# Mutating a nanobody against a HicB-like antitoxin

The starting design is a 118-residue nanobody that lies across a strand region and a neighbouring helix of its target, a HicB-like antitoxin domain-containing protein from Alphaproteobacteria. All structures and outcomes here are computed, and none has been tested experimentally.

Target: MVHYVGIIDGSDDVWGVRIPDIPGAQGGGSTPEEAITSAVAALRDVVSYKRDGGFTIPPASNLADILASGEVGAGEATVMIPLLLDSGRTVRANVTFDAGLLEAIDEAARRSGVTRSAFLASAARAKIAAI

Starting nanobody: QVQLVESGGGLVQPGGSLRLSCVDSRSSYRIWFANWYRQAPGKERELVAALRSSGRADYADSVKGRFTISRDNAKNTVYLQMRDLKPEDTAVYYCNLQLAGEPGFGPWGQGTQVTVSS

Backbone model:
């Protein structure tokens, strides 16, 4: 399982995690645990976007390199953020939608800069997590 | 329901400046991050600047020293001040706010076009 170094900062009820190797994979929360959980989800979403679009996924830096880089500021700490992807293998599936809904899905995907499949997979992961 | 409206883009010459604005018309949600992203044709959408709720800002290496993110809490507006613009900065710029329980990467509005012509 691949882990990326996260940098956690915050106090009281305002916490944040950033991932230097994957800019934009950011987590927030009212507790450190919530911020970490948010960062895990964000990392999955950004990496999935990159994979689905055929973009480069930066390799995970080791902790020693991150510490040496000066990325970790005063009062911040490091956490290891797991990359939790699906199996990494895509399979073809056929599904049926209301025509109007499918049109809205395609528009939303286009506005989000992702494919129909990537949009749907992301929405499904979010729904599954909410059950 | 899009709650964010980006503005301030336009056509500028290399070396020019622009100030982008992002107005949040929603009321008092807890905001963890305010972000600016950009996307050029055929390229991935990339984070340009992130402003943490603590006030600390992070920038992509390509814009450090030239761009400044800020927030005016009284106006519920996030800004991206861009200076010394280069043709490589040409893109559609998007803002978003990361809230508790919301997606961290999207959803996206229409964005505002910045074009730096040589």
């Amino acid at each position: 399982m691949v882990h990326y170094v996260g940098i956690i900062d915050g106090s009281d009820d305002v916490w944040g995690v950033r991932i230097p190797d994957i800019p934009g994979a950011q987590g927030g929360g009212s507790t450190p645990e919530e911020a970490i959980t948010s960062a895990v989800a964000a990392l999955r979403d950004v990496v999935s976007y990159k994979r689905d679009g055929g973009f480069t996924i930066p390799p995970a830096s080791n902790l020693a390199d991150i510490l040496a880089s000066g990325e970790v500021g005063a009062g911040e700490a490091t956490v290891m953020i797991p990359l939790l992807l699906d199996s990494g293998r895509t399979v073809r599936a056929n599904v049926t939608f209301d025509a109007g809904l499918l049109e809205a899905i395609d528009e939303a995907a286009r506005r989000s800069g992702v494919t129909r499949s990537a949009f749907l997979a992301s929405a499904a992961r979010a729904k599954i997590a909410a059950i | 329901q899009v709650q964010l409206v980006e503005s301030g883009g336009g056509l500028v010459q290399p070396g020019g400046s622009l100030r982008l604005s992002c107005v949040d018309s929603r009321s008092s949600y807890r905001i963890w991050f305010a972000n600016w992203y950009r996307q050029a044709p055929g390229k991935e959408r990339e984070l340009v600047a992130a402003l943490r709720s603590s006030g600390r800002a992070d920038y992509a290496d390509s814009v450090k020293g030239r761009f400044t993110i800020s927030r005016d809490n009284a106006k519920n507006t996030v800004y991206l001040q861009m200076r010394d613009l280069k043709p490589e900065d040409t893109a559609v710029y998007y803002c978003n706010l990361q809230l508790a329980g919301e997606p961290g990467f999207g959803p996206w509005g229409q964005g505002t076009q910045v074009t730096v012509s040589s």

Numbering is sequential along each chain, with no antibody scheme. In CDR1, W32 and F33 cover the target's strands and adjoining loops, while N35 hydrogen-bonds to target Q26, as does Q98 in CDR3. CDR2's R52 and R56 pair with target acids, despite the like charge of target R18 nearby. CDR3's F105 and framework residues E44 and R45 meet the helix around target Y49.

## Trial 1: R56Q+F105N

Binder R56 forms a salt bridge with target E76, and F105 rests on target V46 and Y49. The double mutant is expected to be a weaker binder than the start. The pose shifts, Q56 finds no steady partner, and N105 only grazes target A42 and D45. Losing either the charge pair or the hydrophobic cover could be responsible.

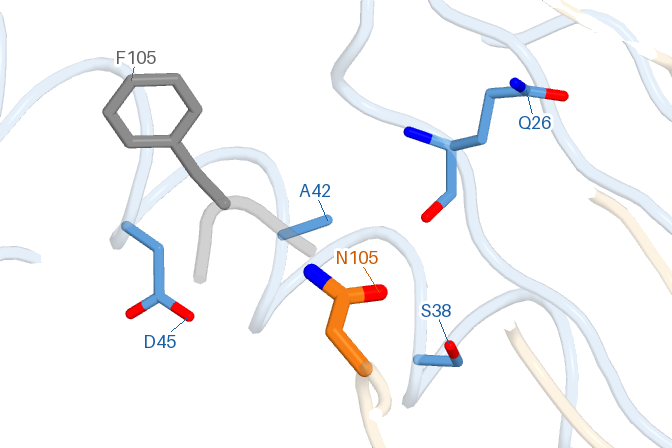
F105N near target A42 and D45, with the old side chain gray, the new one orange and target residues blue. Dashes in these pictures mark polar contacts in a single prediction; a bond that most other predictions lack is treated as absent in the text.

## Trial 2: R56D+G104S

Binder R56 sits close to target R18 as well as E76, while G104 brushes target G24. Predicted binding is about unchanged, so the start stays. S104 hydrogen-bonds to the backbone of target G24 and Q26, but D56 has no steady contact and binder R52 loses its bridge to target D9. Gains and losses may cancel.

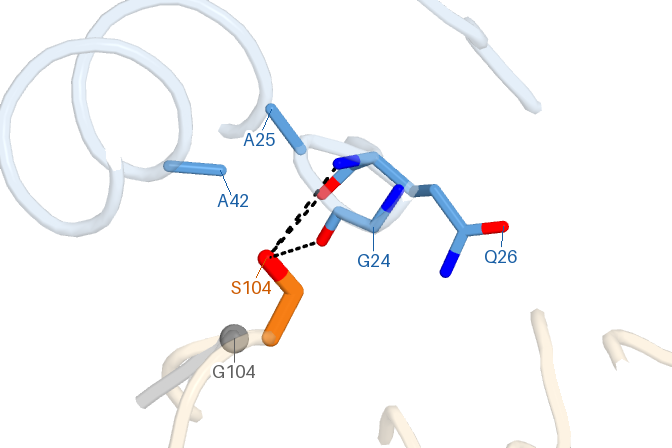
G104S beside target G24 and Q26.

## Trial 3: F105W

Binder F105 lies against V46 and Y49 on the target helix. With tryptophan there, the design is expected to be a stronger binder and becomes the best design so far. W105 keeps both contacts and adds target D45, probably because its larger ring covers more of the helix.

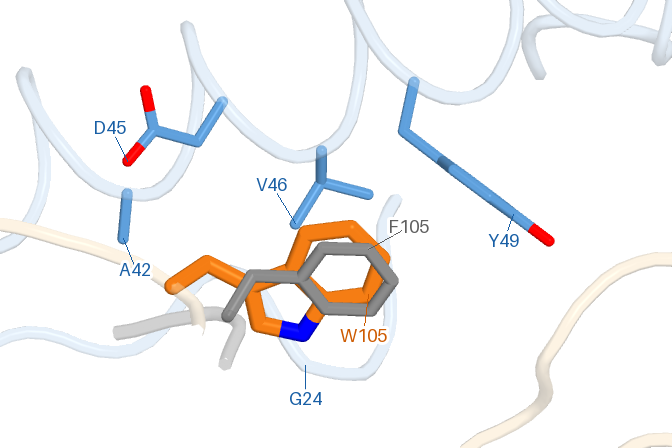
F105W against target D45, V46 and Y49.

## Trial 4: F33Y+S53P

Binder F33 touches target G16 and Q26, and S53 has only a glancing contact with target V14. A stronger binder is expected, and both mutations are carried forward. Y33 lies on target Q26 and G27, P53 settles on W15 and G16, and binder S54 and Q98 gain hydrogen bonds. Proline may steady CDR2 against the strand, though the pair shares the credit.

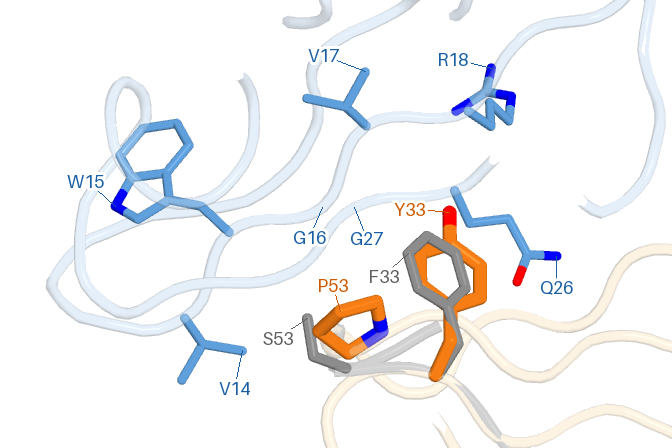
F33Y+S53P near target W15, G16, Q26 and G27.

## Trial 5: D58H+G104F

Both old residues make little contact, D58 with target R18 and G104 with target A41 and D45. This variant is expected to be a much weaker binder and is dropped. H58 has no steady partner. F104 reaches target G24, A25, Q26, A42 and V46, but binder Y33 and Q98 lose contact with target G27. The new ring may gain its contacts at its neighbours' expense.

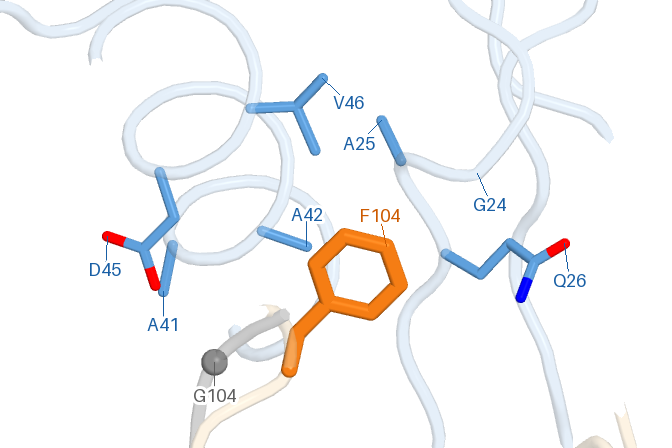
G104F among target G24, Q26, A42 and V46.

## Trial 6: P53V

Binder P53 sits on target W15 and G16. Valine is expected to make a weaker binder, so proline stays. V53 touches target D9 and V14 instead, binder S54 loses its hydrogen bond to D9, and Q98 loses its bonds to the target backbone. Proline's constrained backbone may matter more than hydrophobicity alone.

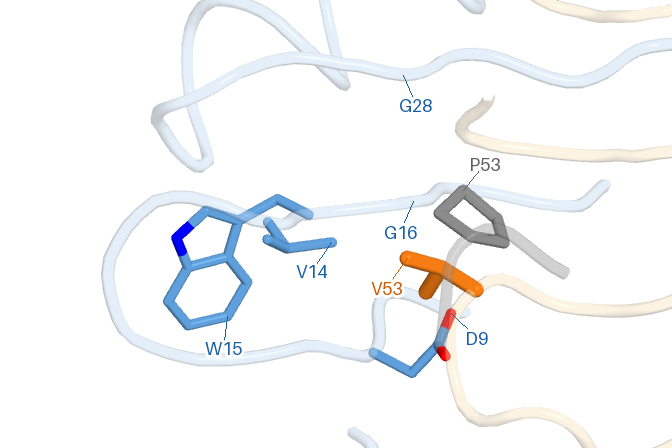
P53V near target D9, V14, W15 and G16.

## Trial 7: W32F+Y33G+Q98L

Binder W32 covers target V14 and G28 to S30, and Y33 covers Q26 and G27. Binder Q98 hydrogen-bonds to target S38 and the backbone of Q26 and G28. The triple mutant is expected to be a stronger binder and takes over as the best design so far.

In a shifted pose, F32 keeps target G28 to S30, L98 lies on Q26 and G27, and G33 has no steady contact. Binder R30, A34 and N35 gain hydrogen bonds to target D13, Q26 and G24, respectively, each involving backbone. Less bulk may let CDR1 sit closer to this glycine-rich surface, but no single mutation can be credited.

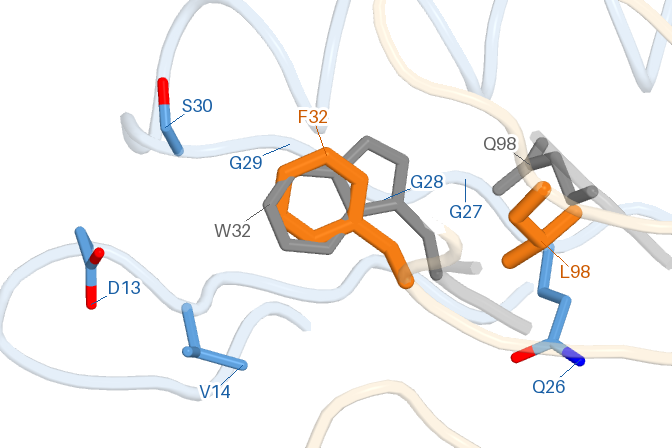
W32F and Q98L along target Q26 to S30.

## Trial 8: S54H+W105N

Binder S54 skims target D9. W105 now spans target A42, D45, V46 and Y49, with a backbone hydrogen bond to D45. The expectation is a weaker binder, and neither mutation is kept. H54 adds hydrogen bonds to the backbone of target G10 and V14, but N105 lets go of V46 and Y49. The lost helix cover plausibly outweighs the gain.

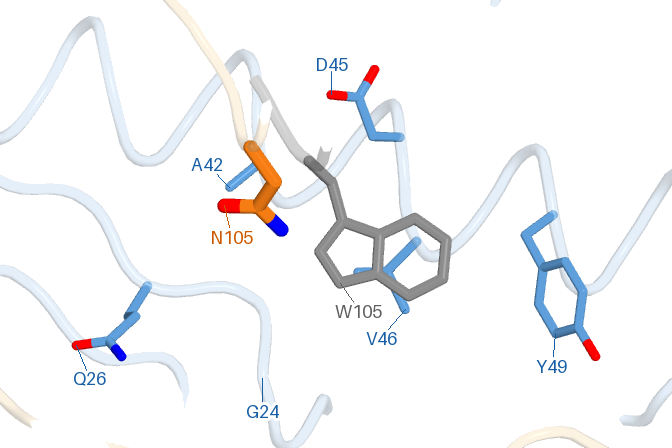
W105N beside target A42, D45, V46 and Y49.

## Trial 9: A34K+S54K+P103L

Binder A34 bonds through its backbone to target Q26, S54 is at the edge of target D9, and P103 grazes target S38 and A41. Together, the mutations are expected to give a far weaker binder and are discarded. The pose moves: K54 reaches target G10 and S11 and L103 hardly meets the helix, while K34 loses Q26 and binder N35 and L47 lose target G24. Disrupting that central patch is a likely cost.

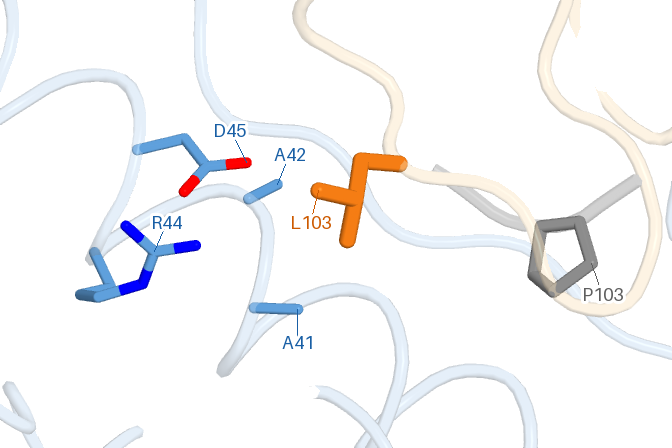
P103L near target A41, R44 and D45.

## Trial 10: R52K

Binder R52 lies against target R18 and forms a salt bridge with E76. The lysine version is expected to be a weaker binder, so arginine remains. K52 still touches R18 but misses E76, and binder R56 now approaches R18's like charge. Positive charge alone seems insufficient, perhaps because the bridge needs arginine's reach.

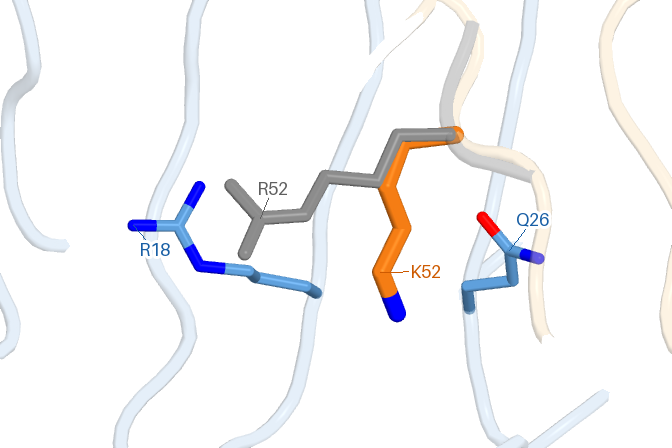
R52K near target R18 and Q26.

## Trial 11: R52L+G104A

Binder R52 links target R18 and E76, while G104 lightly touches the target helix. Again a weaker binder is expected, and the pair is set aside. L52 keeps R18 but cannot pair with E76. A104 adds little, and W105 loses its backbone bond to target D45. Either polar loss could contribute.

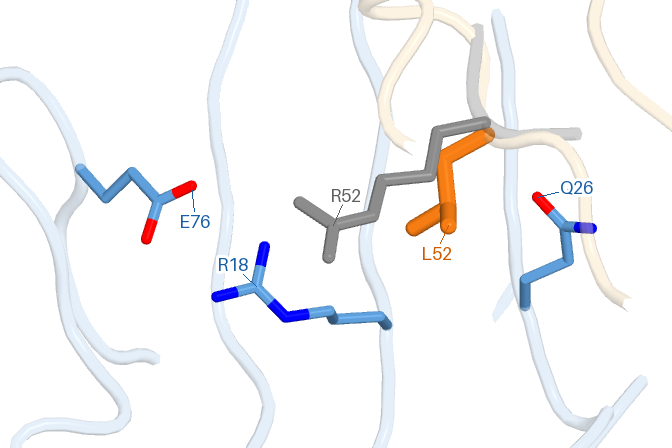
R52L with target R18, Q26 and E76.

## Trial 12: R52F+G104Y+W105E

These replace the binder's bridge to target E76, a glycine skimming the helix, and the tryptophan covering it. The result is expected to be a weaker binder and is not kept. F52 lies on target R18 and Q26 without the bridge, and Y104 just reaches target F119 and S122. E105 gives up the packing and puts an acid beside target D45, probably causing repulsion.

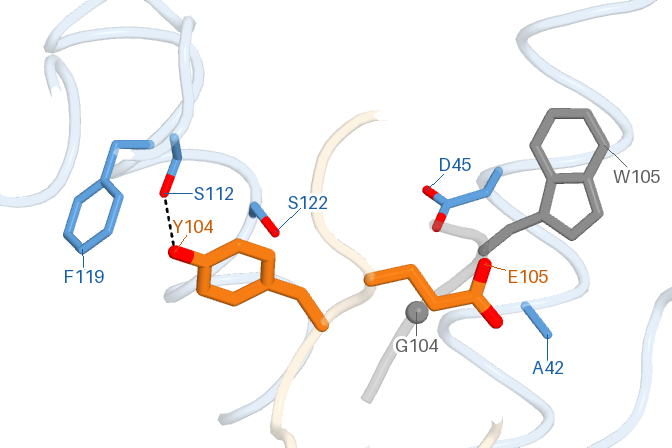
W105E and G104Y with target A42, D45, F119 and S122.

## Trial 13: N35H+P53E+N96G

Binder N35 hydrogen-bonds to target G24 and Q26, P53 rests on target W15 and G16, and N96 has no steady contact. This combination is expected to be a much weaker binder and is rejected. The pose shifts, leaving H35 barely on Q26, E53 on target V14 and G96 still without a partner. Binder A34 and L51 also lose their backbone bonds to Q26, so the unravelling of that network probably matters.

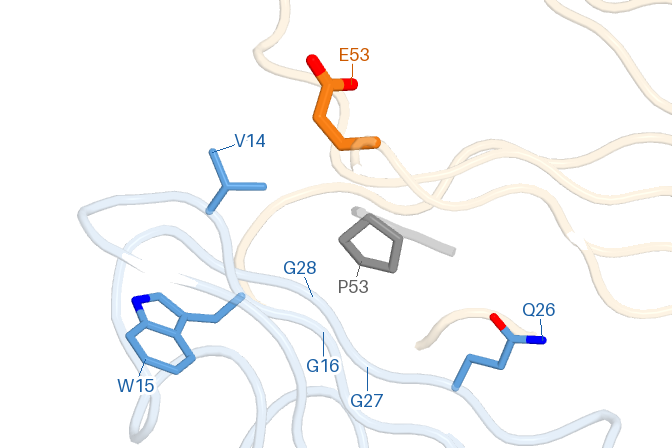
P53E near target V14, W15 and G16.

## Trial 14: P53Y+S54V

Binder P53 contacts target W15 and G16, and S54 brushes D9. A far weaker binder is expected, so both old residues stay. Y53 trades G16 for target V14, V54 remains marginal, and binder N35 stops packing against target G24. These modest changes do not explain so large a drop, though losing proline's rigidity might contribute.

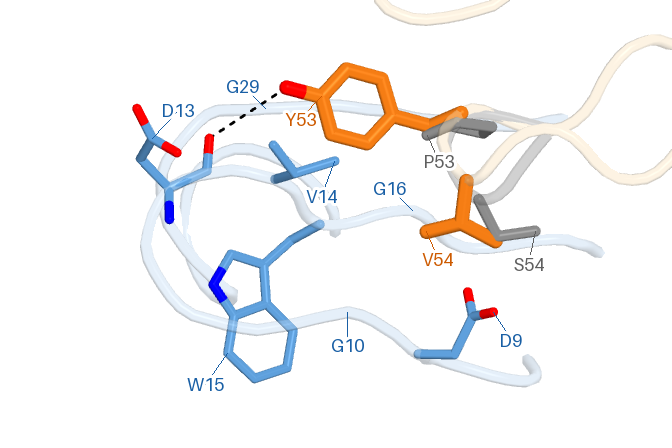
P53Y+S54V near target D9, V14, W15 and G16.

## Trial 15: P53V+W105S

Binder P53 sits on the target strand at W15 and G16, and W105 on the helix from A42 to Y49. Replacing both is expected to yield a much weaker binder, which is dropped. V53 touches target V14, W15 and G16, while S105 hydrogen-bonds to D45 but loses the helix packing. Valine alone was unfavorable in an earlier background, and removing the indole probably adds to that.

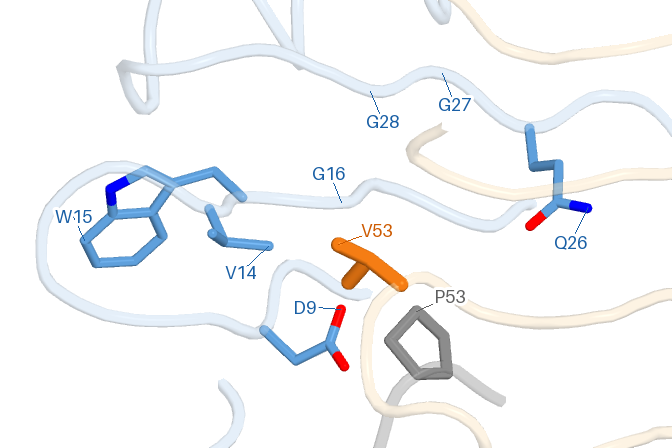
P53V against target V14, W15 and G16.

## Trial 16: R52W+L98I

Binder R52 pairs with target E76 beside R18, and L98 covers target Q26 and G27. This design is expected to be a weaker binder and goes no further. I98 keeps leucine's contacts, and W52 lies on R18 and Q26. The E76 bridge disappears, as does binder L51's backbone bond to Q26, and these losses may explain the decline.

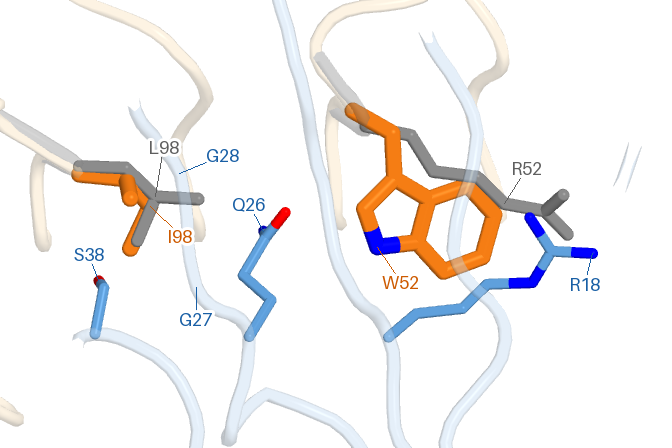
L98I and R52W near target R18, Q26 and G27.

## Trial 17: L51Q

Binder L51 hydrogen-bonds to target Q26 through its backbone. The mutant is expected to bind about equally well, and leucine is retained. Q51 makes the same bond, which presumably depends little on the side chain.

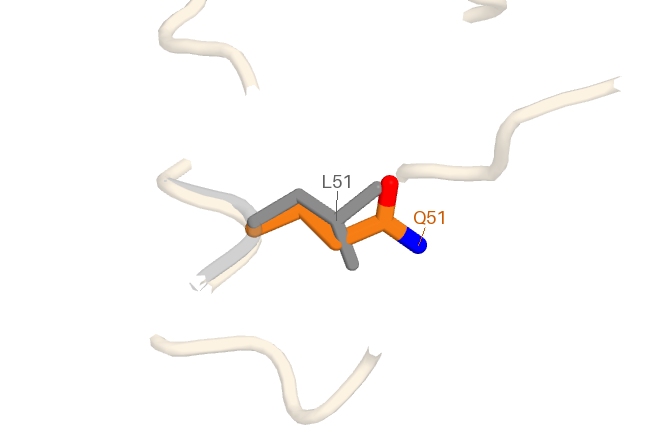
L51Q, with no target residue close enough to be drawn.

## Trial 18: F32Y+W105F

Binder F32 covers target G28 to S30, and W105 covers A42, D45, V46 and Y49. With these aromatic swaps, a weaker binder is expected, and they are not kept. Y32 makes the same contacts, but F105 lacks A42 and the backbone bond to D45. That fits the earlier preference for tryptophan, although the tyrosine's effect is not isolated.

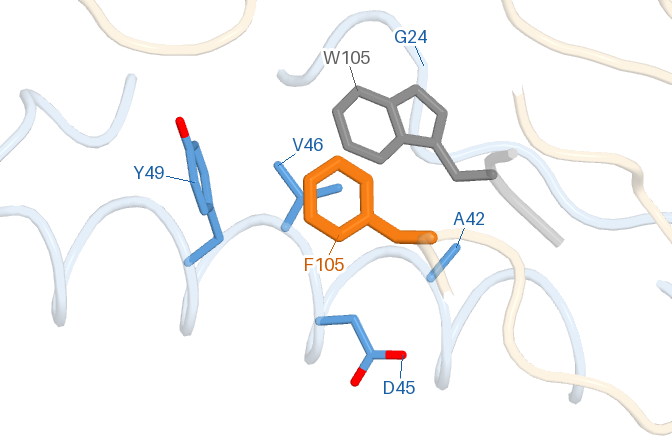
W105F against target A42, D45, V46 and Y49.

## The final design

The overall best comes from trial 7 and carries W32F+F33G+S53P+Q98L+F105W relative to the start. It is expected to be a much stronger binder than the starting nanobody, with a confidently predicted interface.

Final nanobody: QVQLVESGGGLVQPGGSLRLSCVDSRSSYRIFGANWYRQAPGKERELVAALRPSGRADYADSVKGRFTISRDNAKNTVYLQMRDLKPEDTAVYYCNLLLAGEPGWGPWGQGTQVTVSS

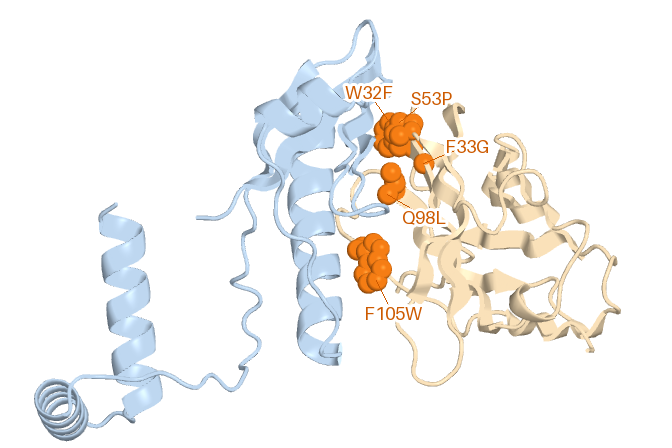
The final complex, with the target pale blue, the binder pale orange and side chains that differ from the start as orange spheres.

## What this target wants from a binder

The predictions favor a large aromatic at binder position 105, with tryptophan covering target A42, D45, V46 and Y49. In CDR2 they favor arginine at 52 to reach target E76, and proline at 53 against W15 and G16. Single mutations support all three choices.

On the target's glycine-rich stretch, they favor binder F32, G33 and L98 as a set, with hydrogen bonds from A34, N35 and the backbone of 51 to target G24 or Q26. Binder R30 pairs with target D13. Framework E44, R45 and L47 hold target K50, Y49 and the P23–G24 loop, although they were never varied.

The modelled results argue against small polar or acidic residues at 105, replacing R52 or P53, and adding bulk at 34, 35 or 104, though that last evidence comes only from combined mutations. Extra contacts are not favored when they come at the cost of the helix packing or the network around target Q26.